Client: A tryptophan stands out among the leucines and valines of this mostly helical site on a bacterial DUF6922 domain-containing protein.

The target sequence is: MSNRKVPLPELLRPLFWDTDFDHLRIPDHKQYIIERVLEYGDDEAVRWLWHTFGPSAIADVVRRSRAISPNTANLWALVLSIPREDIRCFSRHFRTTSKSF

The starting minibinder is: MKEERYYKFRGVELLFENGEAVVRVPREHFRAFYLKIQLLAEILGDPSIRVYITEEDDDTVQLGIRSDSDELIVALVEYLGRRR

The two are predicted to dock like this:
């Protein structure tokens, strides 16, 4: 059995409204899939993400991505215990410190 | 003594008072918020994260959240309140 190209489950289709969902494959589009699920995924999509790739692969994307929003990076960095200095998205101090006014 | 802090992000209100987070969520977004908190507790393996409904009206649900990390709760509210 080949495990080189795996299609995405239908539960993810709503997250990929702007592309040809039926041609997305694991591992070819791994970073893109992780980015989109972290940005927009519901609880079911995120469970699938953790089961499919594991926390290490997801953390690598959070560290390096320029496509996820600062708020998305902040949440998932806390969940994955990633130091702020390791996250590319924060290199210019764009992270909100959540200071109250 | 813990400071009171107030945040509002796209209709979600968060107040920290006496060691608890109180979150008011539009009813239409309540399920997504509640399920996401439960998911995070599961991923973190942290049974001390507890979420309960404290009040409801026609338009909003109020949640109480206990957690060891105020920063995580703020991050979650900011994340969900800024989704488009």
């Amino acid at each position: 059995m080949s495990n080189r190209k795996v299609p995405l489950p239908e539960l993810l289709r709503p997250l990929f409204w702007d592309t040809d969902f039926d041609h997305l494959r694991i591992p070819d589009h791994k970073q893109y899939i992780i980015e989109r699920v972290l940005e927009y995924g519901d609880d079911e999509a995120v469970r699938w993400l953790w089961h499919t790739f594991g926390p290490s692969a997801i953390a690598d994307v959070v560290r390096r991505s320029r496509a996820i929003s600062p708020n998305t990076a902040n949440l998932w960095a806390l969940v994955l215990s990633i130091p702020r200095e390791d996250i590319r998205c924060f290199s210019r101090h764009f992270r909100t410190t959540s200071k109250s006014f | 003594m813990k400071e009171e802090r107030y945040y509002k992000f796209r209709g979600v209100e968060l107040l920290f008072e006496n060691g608890e987070a109180v979150v008011r969520v539009p009813r239409e977004h309540f399920r997504a918020f509640y399920l996401k908190i439960q998911l995070l507790a599961e991923i973190l393996g942290d049974p001390s994260i507890r979420v309960y409904i404290t009040e409801e009206d026609d338009d909003t649900v109020q949640l109480g959240i206990r957690s060891d990390s105020d920063e995580l709760i703020v991050a979650l509210v900011e994340y969900l309140g800024r989704r488009r």

Consultant: That is the target's Trp76, and the binder faces the site with two helices. Every structure and binding effect I describe is a prediction, and none is measured. Each variant is compared with the baseline, the best design so far.

Client: What does Y79W do in the binder's second helix?

Consultant: It is expected to hurt. Tyr79 hydrogen-bonds to the backbone of target Leu38 and rests against target Thr72 and Leu75. Tryptophan keeps that packing but bonds to Thr72 instead, probably because its ring nitrogen cannot reach where the tyrosine hydroxyl does.

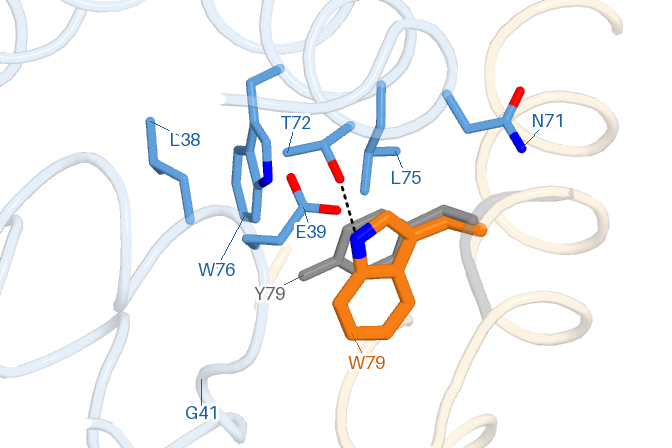
Y79W near target Leu38, Thr72 and Leu75, with the old side chain gray, the new one orange and target residues blue. Here and below, any dashes link polar atoms that lie close in one sampled model; the description keeps to bonds found in a majority of the models.

Client: And L15R, in the second strand?

Consultant: No real change is expected. Neither leucine nor arginine has a lasting contact with the target there, so the baseline stays.

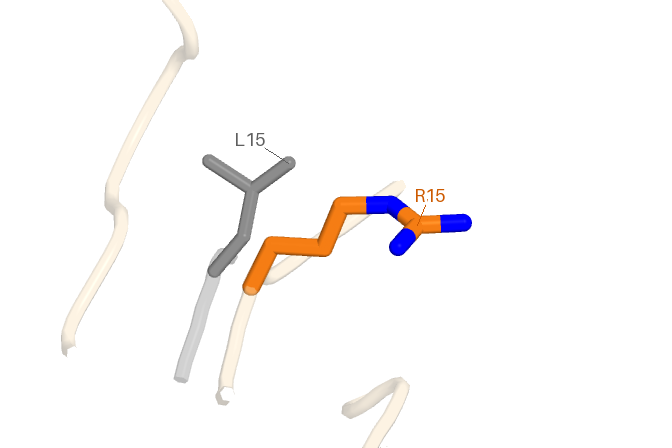
L15R, with no target residue near enough to draw.

Client: How about L35N, in the first helix?

Consultant: It should make little difference, and it isn't kept. Asparagine lies against target Asp43 just as leucine does, suggesting that this contact doesn't need a hydrophobic side chain.

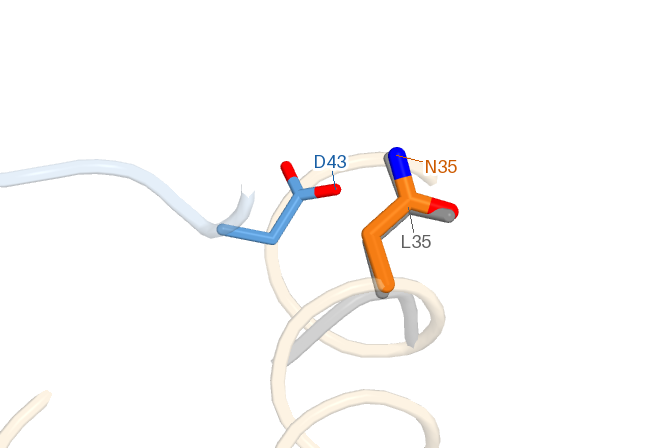
L35N beside target Asp43.

Client: What happens with L76W, in the second helix?

Consultant: That replacement is expected to hurt. Binder Leu76 touches target Leu75, while tryptophan also reaches target Trp76 and Val79. But the binder shifts, gaining some contacts and losing others, including binder Leu40 against target Trp76 and binder Lys36's bond to the target Gly41 backbone. The ring may be too bulky for the original fit.

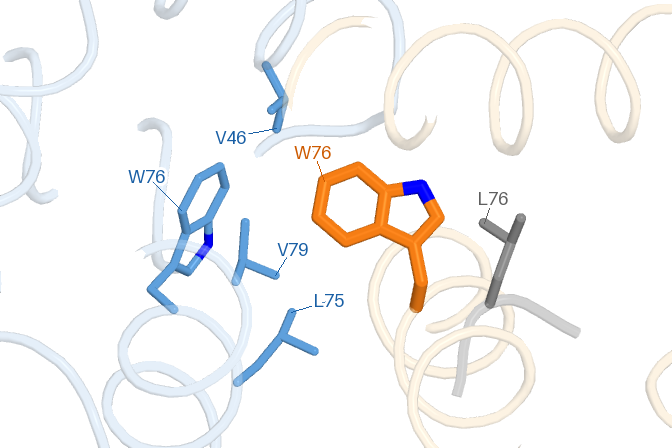
L76W near target Leu75, Trp76 and Val79, with the old binder laid onto the new pose.

Client: What about E71W/R84K, in the second helix and at the chain's end?

Consultant: Expect the pair to hurt badly. In the baseline, binder Glu71 leans on target Leu78 and forms a salt bridge with the target's Arg84, while the binder's own Arg84 has no stable partner. The variant can't be placed reliably on the target. Losing the salt bridge is a plausible cause, but the replacements aren't separated.

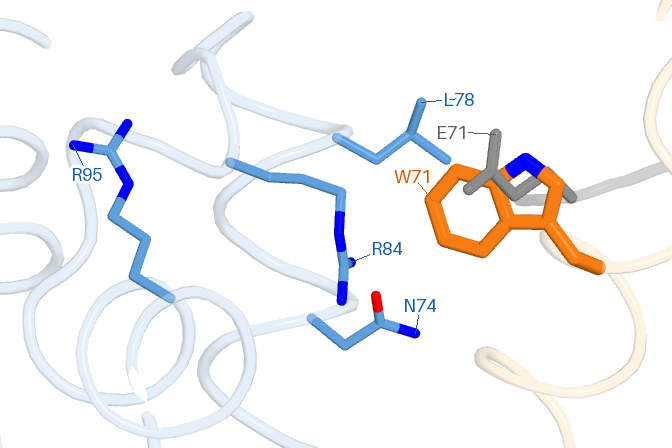
E71W with target Asn74, Leu78, Arg84 and Arg95.

Client: And R5K, in the first strand?

Consultant: Predicted binding stays about the same. The positive charge remains, and neither side chain holds on to the target.

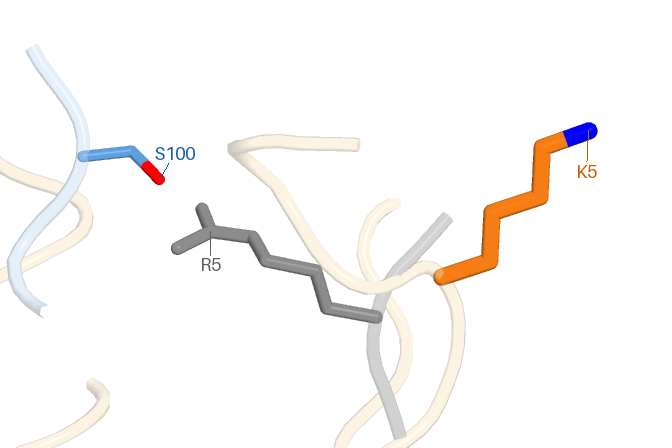
R5K near target Ser100.

Client: What comes of E28K/E78Q, one in each helix?

Consultant: Together they are expected to be neutral. Binder position 28 doesn't engage the target with either charge, and position 78 only grazes target Asn71 and Asn74 as glutamate or glutamine. The baseline is still the starting design.

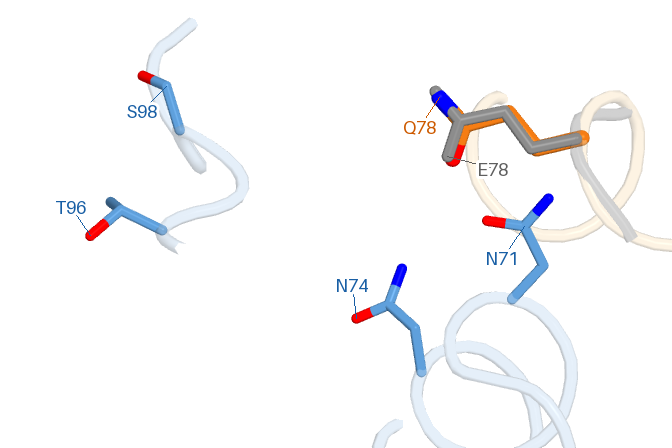
E78Q with target Asn71, Asn74, Thr96 and Ser98.

Client: Suppose L35N is combined with a loop replacement, as L35N/D57E?

Consultant: This variant is expected to help, and it becomes the baseline. Binder Asn35 still sits against target Asp43, and neither aspartate nor glutamate at 57 makes steady contact, so the contacts don't explain the gain. L35N alone is neutral, which points to D57E or the combination, but D57E never appears by itself.

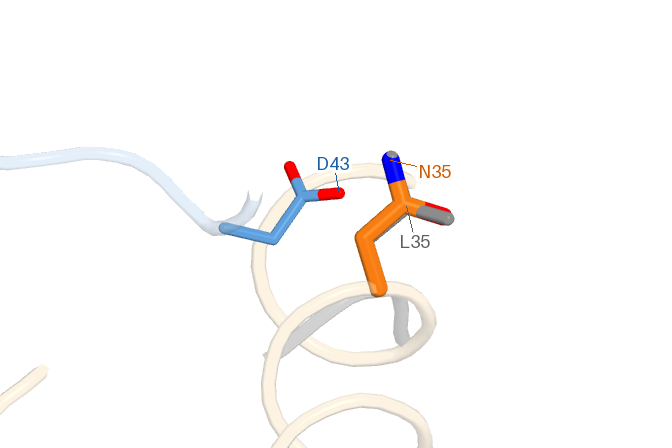
L35N next to target Asp43.

Client: And E78Q without its earlier partner?

Consultant: It is expected to neither help nor hurt. Where glutamate brushes target Asn71 and Asn74, the glutamine variant has a backbone hydrogen bond with Asn71. That apparently adds little, and Glu78 stays.

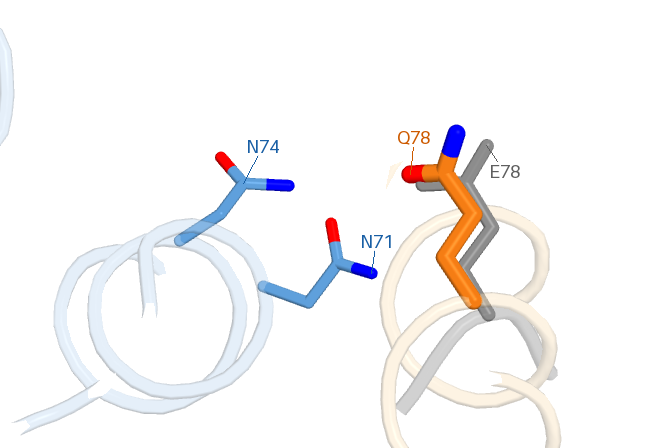
E78Q beside target Asn71 and Asn74.

Client: What does K36N do in the first helix?

Consultant: It is expected to help and is carried forward. Lysine's hydrogen bond to the target Gly41 backbone goes, and asparagine merely skims target Asp43. However, binder Arg83 now bonds to that Gly41 backbone, and binder Tyr79 gains contact with target Trp76. Perhaps the shorter, uncharged side chain lets the second helix settle in.

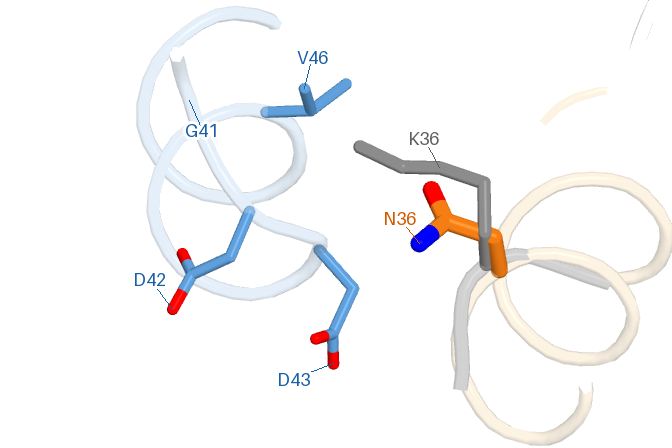
K36N near target Gly41, Asp42 and Asp43.

Client: How does Y79I/R82D fare in the second helix?

Consultant: It is expected to hurt severely. Isoleucine at 79 touches target Asn71, Thr72 and Leu75, but lacks tyrosine's bond to the Leu38 backbone and its contact with Trp76. In this baseline, binder Arg82 has a salt bridge and a backbone hydrogen bond with target Glu39; aspartate bonds to Asn71 instead.

Binder Leu40 and Leu76 also lose packing, and Glu78 loses the backbone bond it now makes with Asn71. Removing the aromatic ring or putting a negative charge near Glu39 could each contribute.

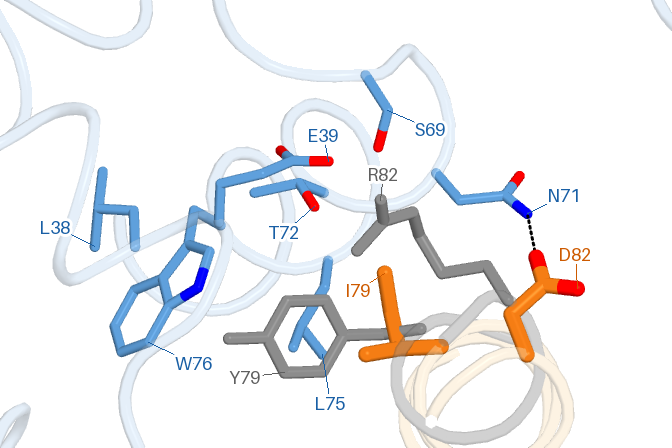
Y79I/R82D with target Leu38, Glu39, Asn71, Thr72, Leu75 and Trp76.

Client: And L39T/L76N, one replacement per helix?

Consultant: These are expected to hurt a great deal. Binder Leu39 normally nestles against target Asp43, Val46 and Arg47, and binder Leu76 against target Leu75. With both smaller and more polar, no dependable binding arrangement emerges. Lost hydrophobic packing is the likely reason, though I can't apportion it.

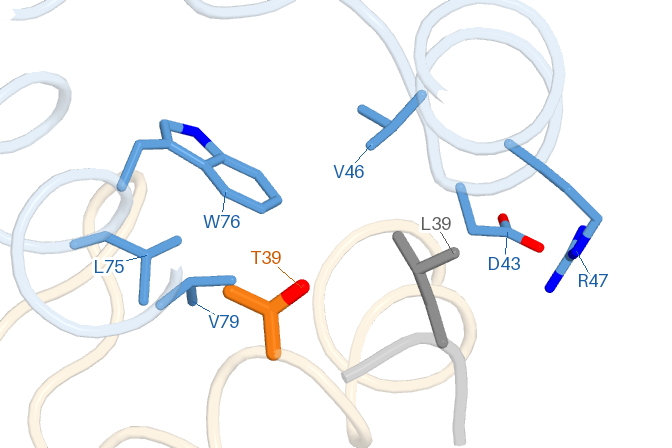
L39T near target Asp43, Val46 and Arg47, with the variant laid onto the earlier design's pose.

Client: What about L39Q alone?

Consultant: It too is expected to hurt greatly. Glutamine still touches target Asp43 and Arg47 and adds a hydrogen bond to the Asp43 backbone, but loses target Val46. Despite its charged neighbors, this spot seems to need a nonpolar side chain covering the valine.

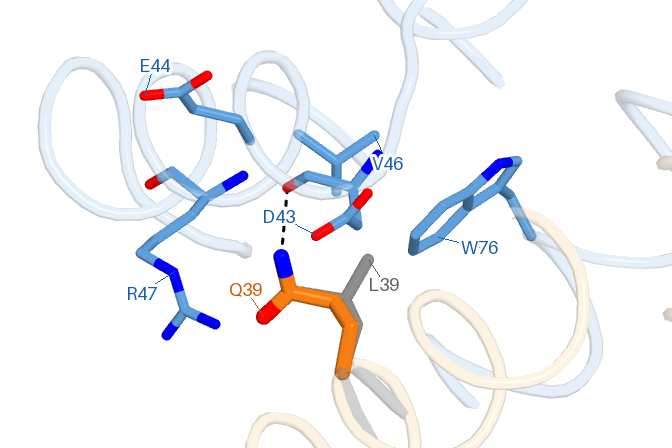
L39Q with target Asp43, Val46 and Arg47.

Client: And L44Y, further along the first helix?

Consultant: Expect it to hurt sharply. Both leucine and tyrosine lie against target Val79. Elsewhere, binder Asn36 moves closer to target Asp43, and binder Glu78 loses its bond with target Asn71. Those changes hardly explain so large an effect, though the bigger ring and polar hydroxyl may fit poorly.

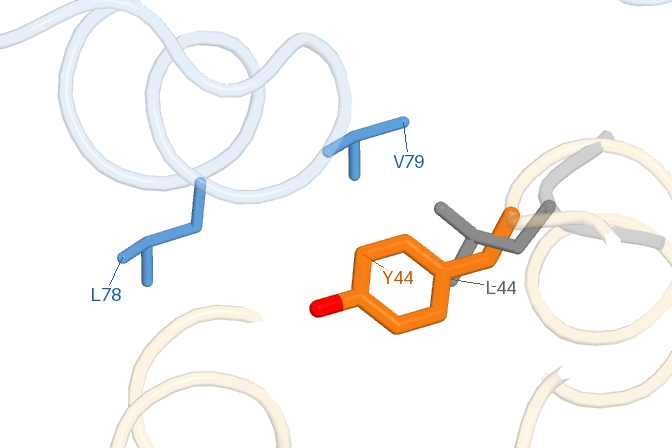
L44Y beside target Leu78 and Val79.

Client: What follows from L76M/R84M, in the second helix and at the chain's end?

Consultant: Little net effect is expected, so the baseline stands. Methionine at 76, flexible and close to leucine in size, preserves the contact with target Leu75, and binder position 84 stays unengaged. Binder Asn36 and Leu40 gain contacts, while Glu78 and Arg82 lose polar ones, which may balance out.

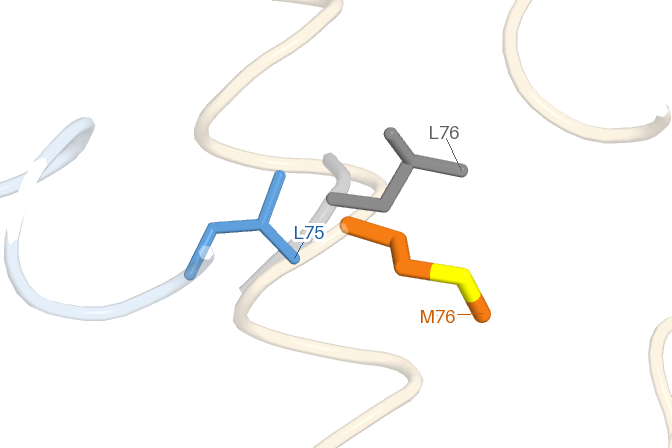
L76M next to target Leu75.

Client: And R83P, at the end of the second helix?

Consultant: Modelled binding is essentially unchanged, and it isn't adopted. Arginine's hydrogen bond to the target Gly41 backbone disappears, and proline offers no substitute. That bond seems dispensable, and a proline this near the terminus has little helix to disrupt.

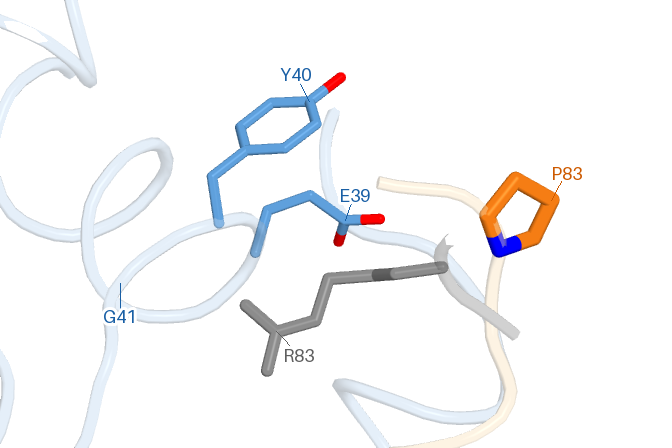
R83P near target Glu39, Tyr40 and Gly41.

Client: What does R82Q do, one position earlier?

Consultant: It is expected to help and joins the baseline. Glutamine gives up arginine's contacts with target Glu39, including the salt bridge, and hydrogen-bonds to target Ser69 and Thr72. Binder Arg83 picks up the Glu39 backbone. A neutral amide can both donate and accept hydrogen bonds, which may suit those hydroxyl-bearing residues better.

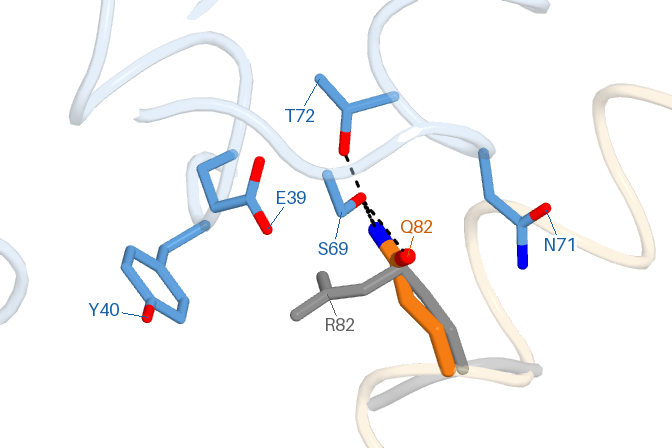
R82Q with target Glu39, Ser69 and Thr72.

Client: Which design comes out best overall?

Consultant: The one carrying L35N/K36N/D57E/R82Q. It is predicted to bind far better than the starting design, with a confidently modelled interface.

Its sequence is: MKEERYYKFRGVELLFENGEAVVRVPREHFRAFYNNIQLLAEILGDPSIRVYITEEEDDTVQLGIRSDSDELIVALVEYLGQRR

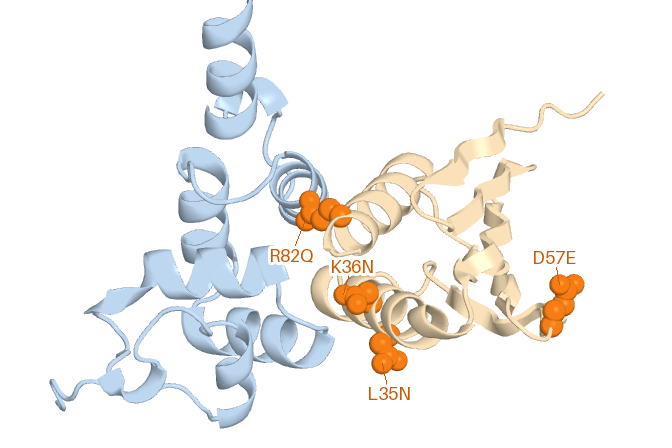
The final complex, with the target pale blue, the binder pale orange and side chains that differ from the start as orange spheres.

Client: So what does this target want from a binder?

Consultant: The predictions favor hydrophobic cover for its helices. On the binder's first helix, that means Leu39 against target Val46 and Leu44 against target Val79, with Leu40 and Ile43 meeting target Trp76, though those last two are never varied. On the second, they favor a medium-sized nonpolar residue at 76, facing target Leu75, and Tyr79, whose ring reaches target Trp76 while it hydrogen-bonds to the Leu38 backbone.

Around that core, they favor neutral amides at binder positions 36 and 82, the latter pairing with target Ser69 and Thr72. Binder Glu42 keeps a salt bridge with target Arg47, and Glu71 seems worth retaining, although neither is tested alone. Binder positions 5, 15, 35, 78 and 83 tolerate the replacements tried.

The predictions argue against a polar side chain at binder position 39 and bulkier aromatic ones at 44, 76 or 79, even when the replacement brings a new hydrogen bond or extra contact.